User: The target is a Holliday junction resolvase from an uncultured archaeon.

Target sequence: MNKIDIQRKRNDIRRLFKHSSGIHVNCIRINTGNTEEHERAKFDLCWRLQKLGHHFITEAEFEKGGRADLVNLDLGKCYEIVKSEGKKSIQLKQTKYPLPIEVFEI

Starting nanobody, numbered sequentially along the chain: QVQLVESGGGLVQAGGSLRLSCAASGFTGRITADWWYRQAPGKEREWVAAILADSGRSWYADSVKGRFTISRDNAKNTVYLQMNSLKPEDTAVYYCNVLIKNDEGIHRYYWGQGTQVTVSA

Computed backbone of the complex, before any changes:
């Protein structure tokens, strides 16, 4: 896939999100409602993505509702960071999210 | 319990080569990605290379491009780092880091214990 096709794919995925979220490409936005452990794990994922040359958005609000911790714009996937007690809510989110969810346990 | 066995480190002269291995066992599911990191004395741990298990696509830190090659043997759940044209600046403890997706579809990172690489002038 050439650079133009990659950027088209990224832009198509970004259109799923509210403008207020979709403009913050490769910006790590803290959610003060989350624990420090959660936000450190989110940072670590973002740092790893940038090393792979992938683009991302954080705290990404879908136009149709819902919010993902992190979205990989190159792979079209949502990343959700959970502790063991939070795993059940992910299946409900998957019924509402237009992108597949990859779950990361901390 | 997930176990990562790192090997292949040692002492080598500048210009030499070493091949690091990291064999993973004791888990269900599959490895989806592997990383190599290194940490020199008095410095922060830094990323060296990454490989995706499904595609085999790989990435490298600028400081090692053209000299280091990451690869994996999917059947053995083993990631390798071929290090050529070694320099004294490559002296560090090298760590493997694997991302495992278990049978429940949950990803978790696991770290090796580290192996020392020392490059003498």
């Amino acid at each position: 896939m050439n650079k133009i096709d990659i950027q088209r794919k990224r832009n198509d995925i970004r259109r799923l999100f509210k403008h207020s979220s979709g403009i913050h490409v490769n910006c790590i936005r803290i959610n003060t409602g989350n624990t420090e452990e959660h936000e450190r794990a989110k940072f670590d994922l973002c740092w790893r993505l940038q090393k792979l040359g992938h683009h991302f958005i954080t705290e990404a609000e879908f136009e149709k509702g819902g919010r993902a911790d992190l979205v990989n714009l190159d792979l079209g996937k949502c990343y959700e960071i959970v502790k063991s007690e939070g795993k059940k809510s992910i299946q409900l989110k998957q019924t509402k999210y237009p992108l597949p969810i990859e779950v990361f346990e901390i | 319990q997930v176990q990562l066995v790192e090997s292949g480190g040692g002492l080598v002269q500048a210009g030499g080569s070493l091949r690091l291995s990291c064999a993973a066992s004791g888990f269900t599911g599959r490895i989806t990605a592997d990383w190599w990191y290194r940490q020199a004395p008095g410095k922060e741990r830094e990323w060296v290379a990454a490989i995706l298990a499904d595609s085999g696509r790989s990435w490298y830190a600028d400081s090692v491009k053209g000299r280091f090659t990451i690869s994996r043997d999917n059947a053995k759940n083993t990631v390798y780092l071929q290090m050529n044209s070694l320099k004294p600046e490559d002296t560090a403890v090298y760590y493997c880091n694997v991302l495992i997706k278990n049978d429940e579809g949950i990803h978790r990172y696991y770290w090796g214990q580290g192996t020392q690489v020392t490059v003498s002038a």

Expert: All structures here are computed, and the effect of each change is inferred from those predictions rather than measured.

User: Is the mutant with aspartate in place of the binder's Glu104 predicted to bind less well than the starting design?

Expert: Yes, far less well. Glu104, in CDR3, only grazes target Lys87, yet the shorter aspartate leaves the binder without a reliable placement. So faint a contact does not explain the loss.

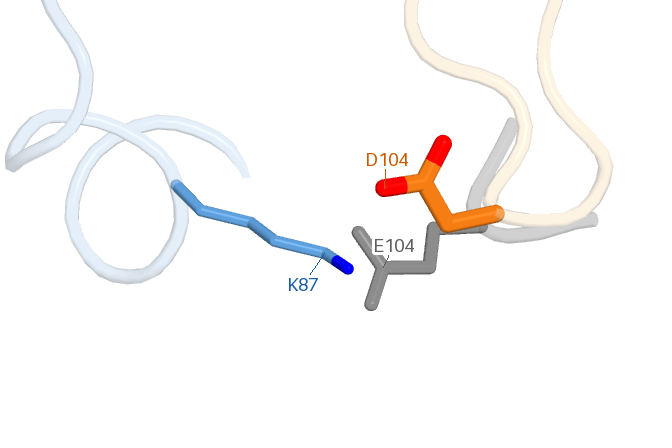
Aspartate in place of Glu104 near target Lys87, with the old side chain gray, the new one orange and target residues blue. Only one of the repeated predictions is pictured each time, with dashes for its possible hydrogen bonds; some don't hold up in repeat predictions, and the text doesn't count them.

User: Does predicted binding rise with lysine in place of Arg108?

Expert: Yes, it rises, and this mutant becomes the working design. The CDR3 arginine brushes target Glu105 and Ile106, while lysine brushes only Glu105. Binder Tyr109 also loses its contact with target Leu45. Neither difference accounts for the gain.

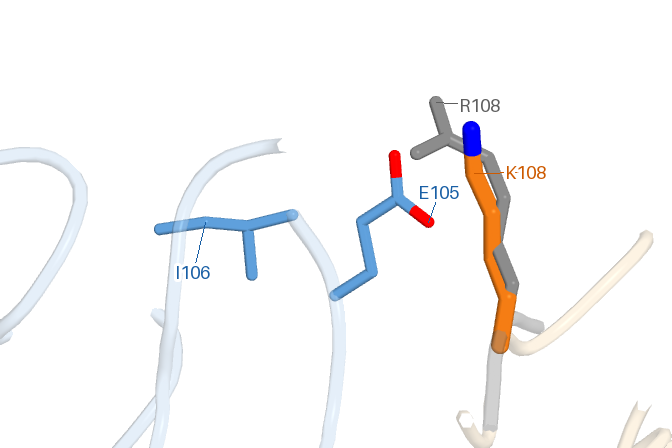
Lysine in place of Arg108, with target Glu105 and Ile106.

User: Does valine in place of the binder's Ile106 bring stronger modelled binding?

Expert: No, modelled binding weakens sharply. This CDR3 isoleucine rests against target Lys87, Val103 and Glu105, and with valine the binder's position becomes uncertain. Valine is one carbon smaller, so the extra reach may matter.

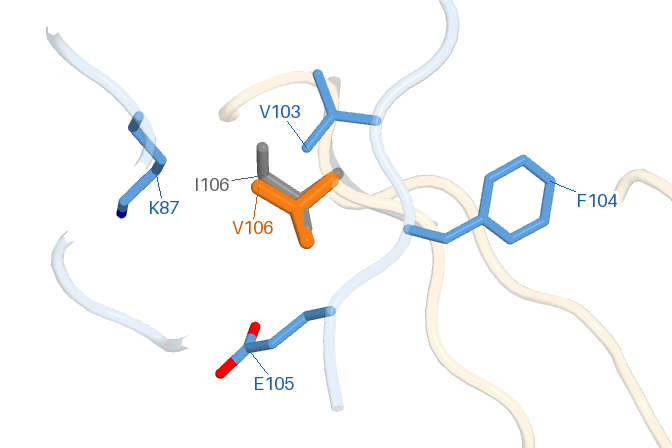
Valine in place of binder Ile106, overlaid on the working design's pose, with target Lys87, Val103, Phe104 and Glu105.

User: Should serine in place of Asn97 be considered a downgrade?

Expert: Yes, a large predicted downgrade. Asn97, in CDR3, hydrogen-bonds to target Arg48, and the mutant yields no trustworthy complex. Serine can also form hydrogen bonds but is probably too short to keep this one.

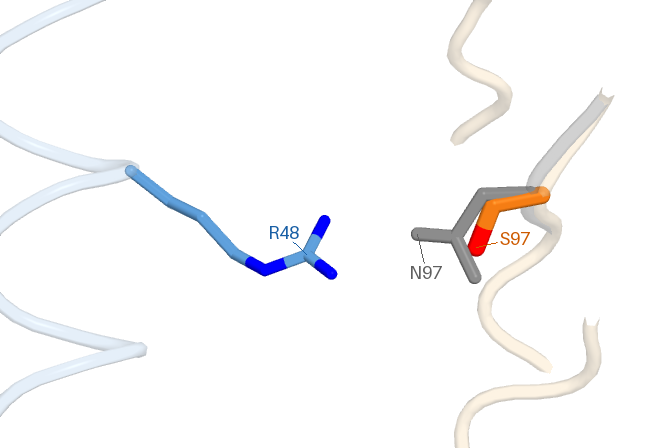
Serine in place of Asn97, overlaid on the working design's pose, with target Arg48.

User: Take aspartate in place of Asn97, arginine in place of Ile106 and tryptophan in place of Tyr109. Is this binder expected to bind less well?

Expert: Yes, much less well. The original CDR3 residues supply the hydrogen bond to target Arg48 and packing against target Arg48, Lys87, Val103, Phe104 and Glu105. The mutant cannot be placed reliably, and no single change can be blamed.

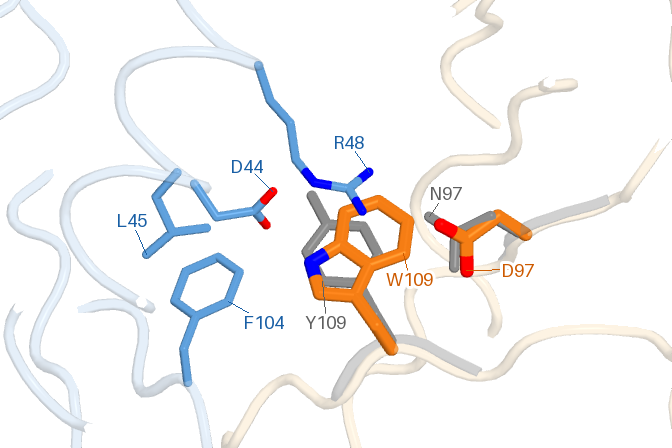
Tryptophan in place of Tyr109 and aspartate in place of Asn97, overlaid on the working design's pose, with target Asp44, Leu45, Arg48 and Phe104.

User: Determine whether computed binding rises with asparagine in place of Asp103.

Expert: No, it stays about flat, so Asp103 remains. Neither residue keeps a steady contact with the target, which suggests that this CDR3 charge matters little.

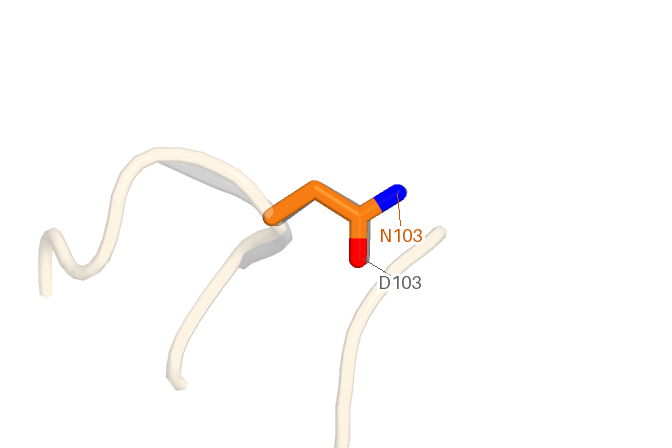
Asparagine in place of Asp103, with no target residue near enough to draw.

User: Does tyrosine in place of Gly105 strengthen predicted binding?

Expert: No, it weakens greatly. Both residues only skim target Val103, but the binder shifts with tyrosine. Glycine may allow a CDR3 turn that a bulky, less flexible residue disturbs.

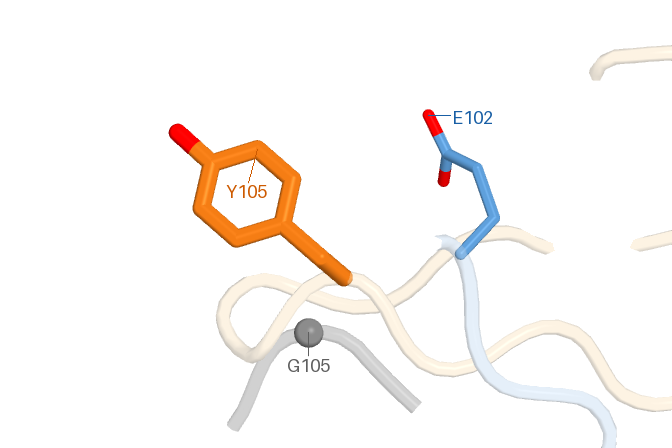
Tyrosine in place of Gly105, with target Glu102.

User: Is phenylalanine in place of Leu99 a downgrade from the working design?

Expert: Yes, a severe one in the prediction. Leu99, in CDR3, lies against target Phe104, and phenylalanine also reaches target Leu45 and Arg48. However, binder Tyr109 loses its packing against Arg48 and Phe104 and hydrogen-bonds to target Asp44 instead. The larger ring seems to displace a useful neighbour.

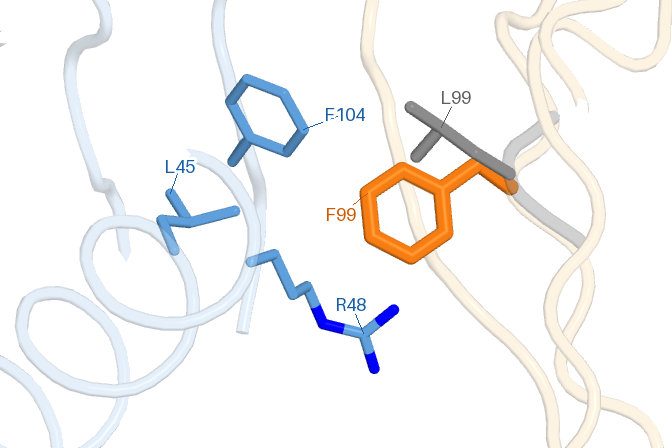
Phenylalanine in place of Leu99, with target Leu45, Arg48 and Phe104.

User: Is the mutant with leucine in place of Ala50 modelled to bind less well?

Expert: Yes, by a wide margin. Ala50, in CDR2, lightly touches target Leu52, and with leucine no dependable arrangement emerges. The added bulk may be hard to accommodate in this particular sequence.

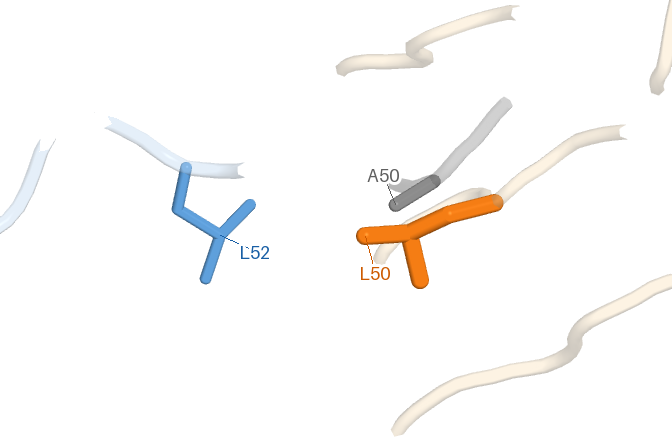
Leucine in place of Ala50, with target Leu52.

User: Does expected binding rise with phenylalanine in place of Tyr109?

Expert: Yes, it rises, and the change joins Lys108 in the working design. The CDR3 ring still lies against target Arg48 and Phe104 and now meets Leu45 too. Without its hydroxyl, it probably suits this largely nonpolar patch better.

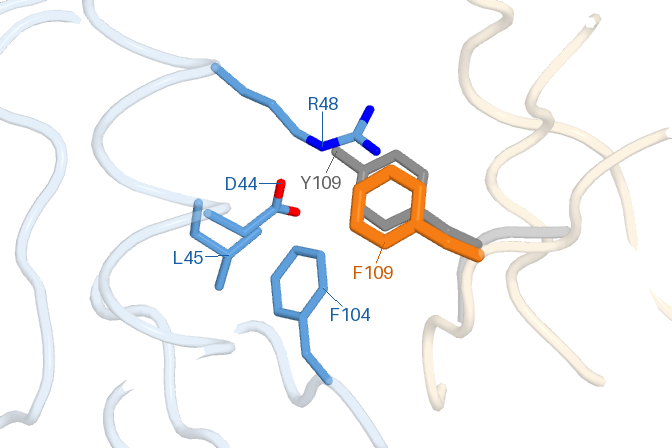
Phenylalanine in place of Tyr109, with target Asp44, Leu45, Arg48 and Phe104.

User: Does leucine in place of Phe109 bring stronger predicted binding?

Expert: No, it weakens, so Phe109 stays. Leucine keeps target Arg48 but loses Leu45 and Phe104, and binder Trp35 loses contact with target Leu52. Being nonpolar is apparently insufficient without a ring broad enough to span the patch.

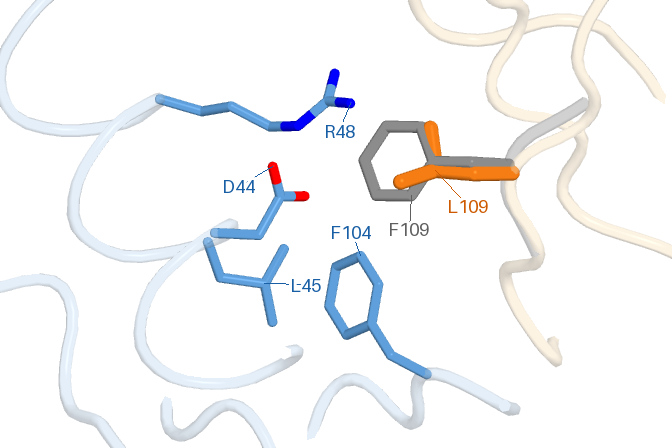
Leucine in place of Phe109, with target Asp44, Leu45, Arg48 and Phe104.

User: Would tyrosine in place of Trp59 count as a downgrade?

Expert: No, it is a predicted upgrade and is carried forward. The CDR2 tryptophan leans on target Leu52 and hydrogen-bonds to its backbone. Tyrosine keeps only the packing, while the binder's own Leu52 now meets target Leu52. That added contact may help in this setting.

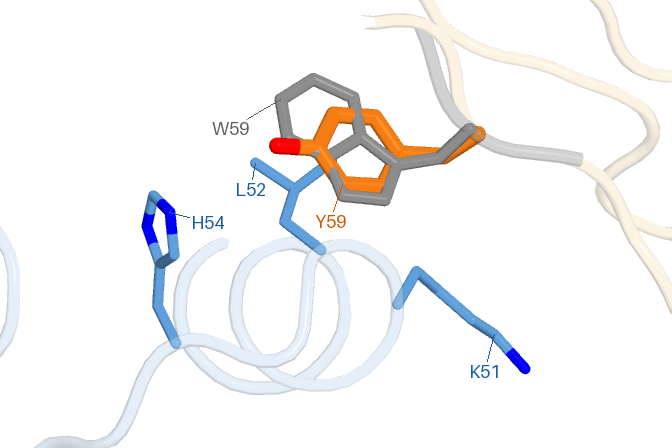
Tyrosine in place of Trp59, with target Lys51, Leu52 and His54.

User: Consider glutamate in place of Ala33, leucine in place of Ala50 and asparagine in place of His107. Is this mutant predicted to bind less well?

Expert: No, it is predicted to bind better, and all three changes enter the working design. In CDR3, Asn107 retains histidine's backbone hydrogen bonds with target Val103 and Glu105 and its packing against Phe104. It replaces packing against target Glu102 with a hydrogen bond and also bonds to the Val103 backbone.

Leu50 now sits against target Leu52, while Glu33, in CDR1, has no lasting target contact. Binder Trp35 trades target Leu52 for Lys51. No change can be credited individually, but Leu50, so harmful alone, is tolerated in this altered sequence.

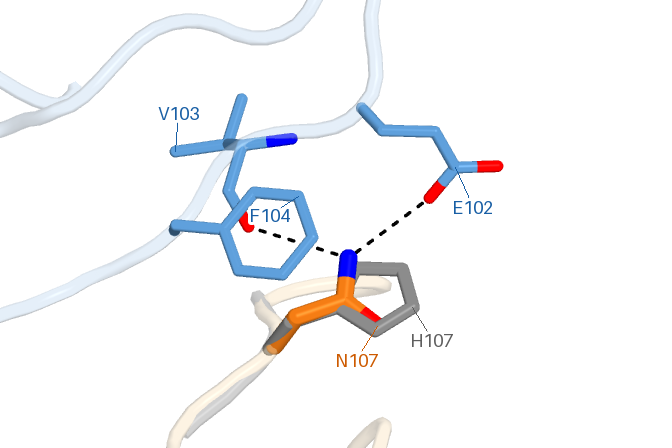
Asparagine in place of His107, with target Glu102, Val103 and Phe104.

User: Determine whether modelled binding rises with phenylalanine in place of Tyr59.

Expert: No, it stays roughly level, and Tyr59 is retained. Either ring rests against target Leu52, so the hydroxyl appears dispensable.

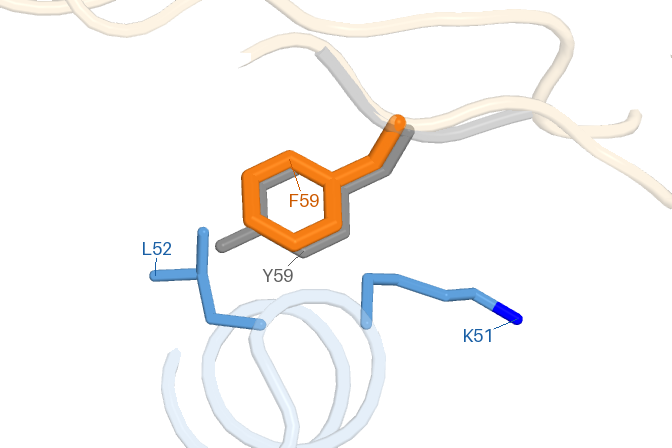
Phenylalanine in place of Tyr59, with target Lys51 and Leu52.

User: Does aspartate in place of Trp35 give stronger computed binding?

Expert: No, computed binding weakens. Trp35, in CDR1, lies against target Arg48 and Lys51. Aspartate forms a salt bridge with Arg48, and binder Glu33 now does too. These charge pairs seemingly cannot replace a broad ring against those long side chains.

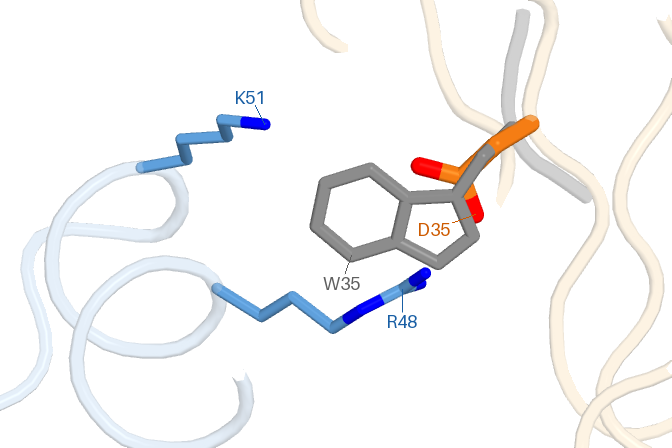
Aspartate in place of Trp35, with target Arg48 and Lys51.

User: Should tryptophan in place of Tyr59 be considered a downgrade?

Expert: No, the prediction is essentially a lateral move, so Tyr59 stays. Both rings contact target Leu52. Tyrosine's earlier advantage does not reappear, which suggests that it depends on the surrounding residues.

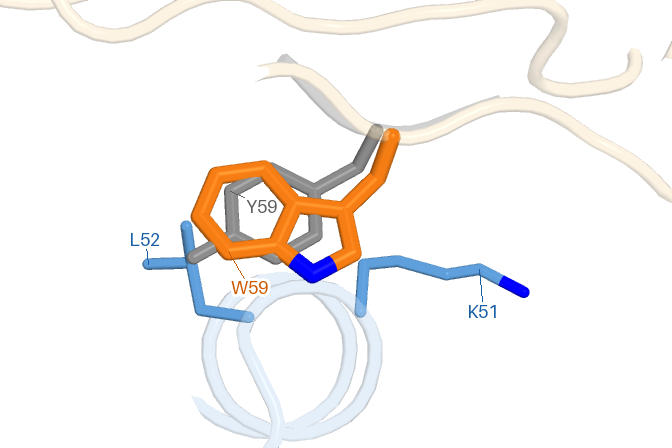
Tryptophan in place of Tyr59, with target Lys51 and Leu52.

User: Which design is best overall, and what does this target want from a binder?

Expert: The best design carries Glu33, Leu50, Tyr59, Asn107, Lys108 and Phe109. It is predicted to bind far better than the start, with a confidently modelled interface.

Final sequence: QVQLVESGGGLVQAGGSLRLSCAASGFTGRITEDWWYRQAPGKEREWVALILADSGRSYYADSVKGRFTISRDNAKNTVYLQMNSLKPEDTAVYYCNVLIKNDEGINKFYWGQGTQVTVSA

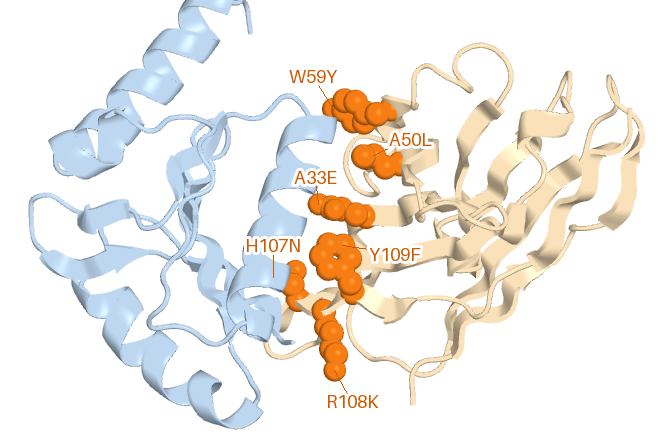
The whole final complex, with the target pale blue, the binder pale orange and side chains that differ from the start as orange spheres.

Along the target's strand, the predictions favor a CDR3 that pairs backbone to backbone with target Val103 and Glu105 through position 107. Asparagine there also bonds to target Glu102, which forms a salt bridge with binder Lys101. Nearby, they favor glycine at binder position 105, isoleucine at 106 and lysine at 108.

Where strand meets helix, they favor binder Leu99 against target Phe104, and binder Phe109 spanning target Leu45, Arg48 and Phe104. On the helix, target Arg48 takes a hydrogen bond from binder Asn97 and packing from Trp35, while binder Trp35 and framework Trp47 cover target Lys51. Target Leu52 suits nonpolar partners: binder Leu52, an aromatic ring at 59 and, depending on the surrounding sequence, leucine at 50.

In the binder, the predictions argue against shortening Asn97, Glu104 or Ile106, adding bulk at 99 or 105, removing the ring at 109, or exchanging Trp35's packing for a salt bridge.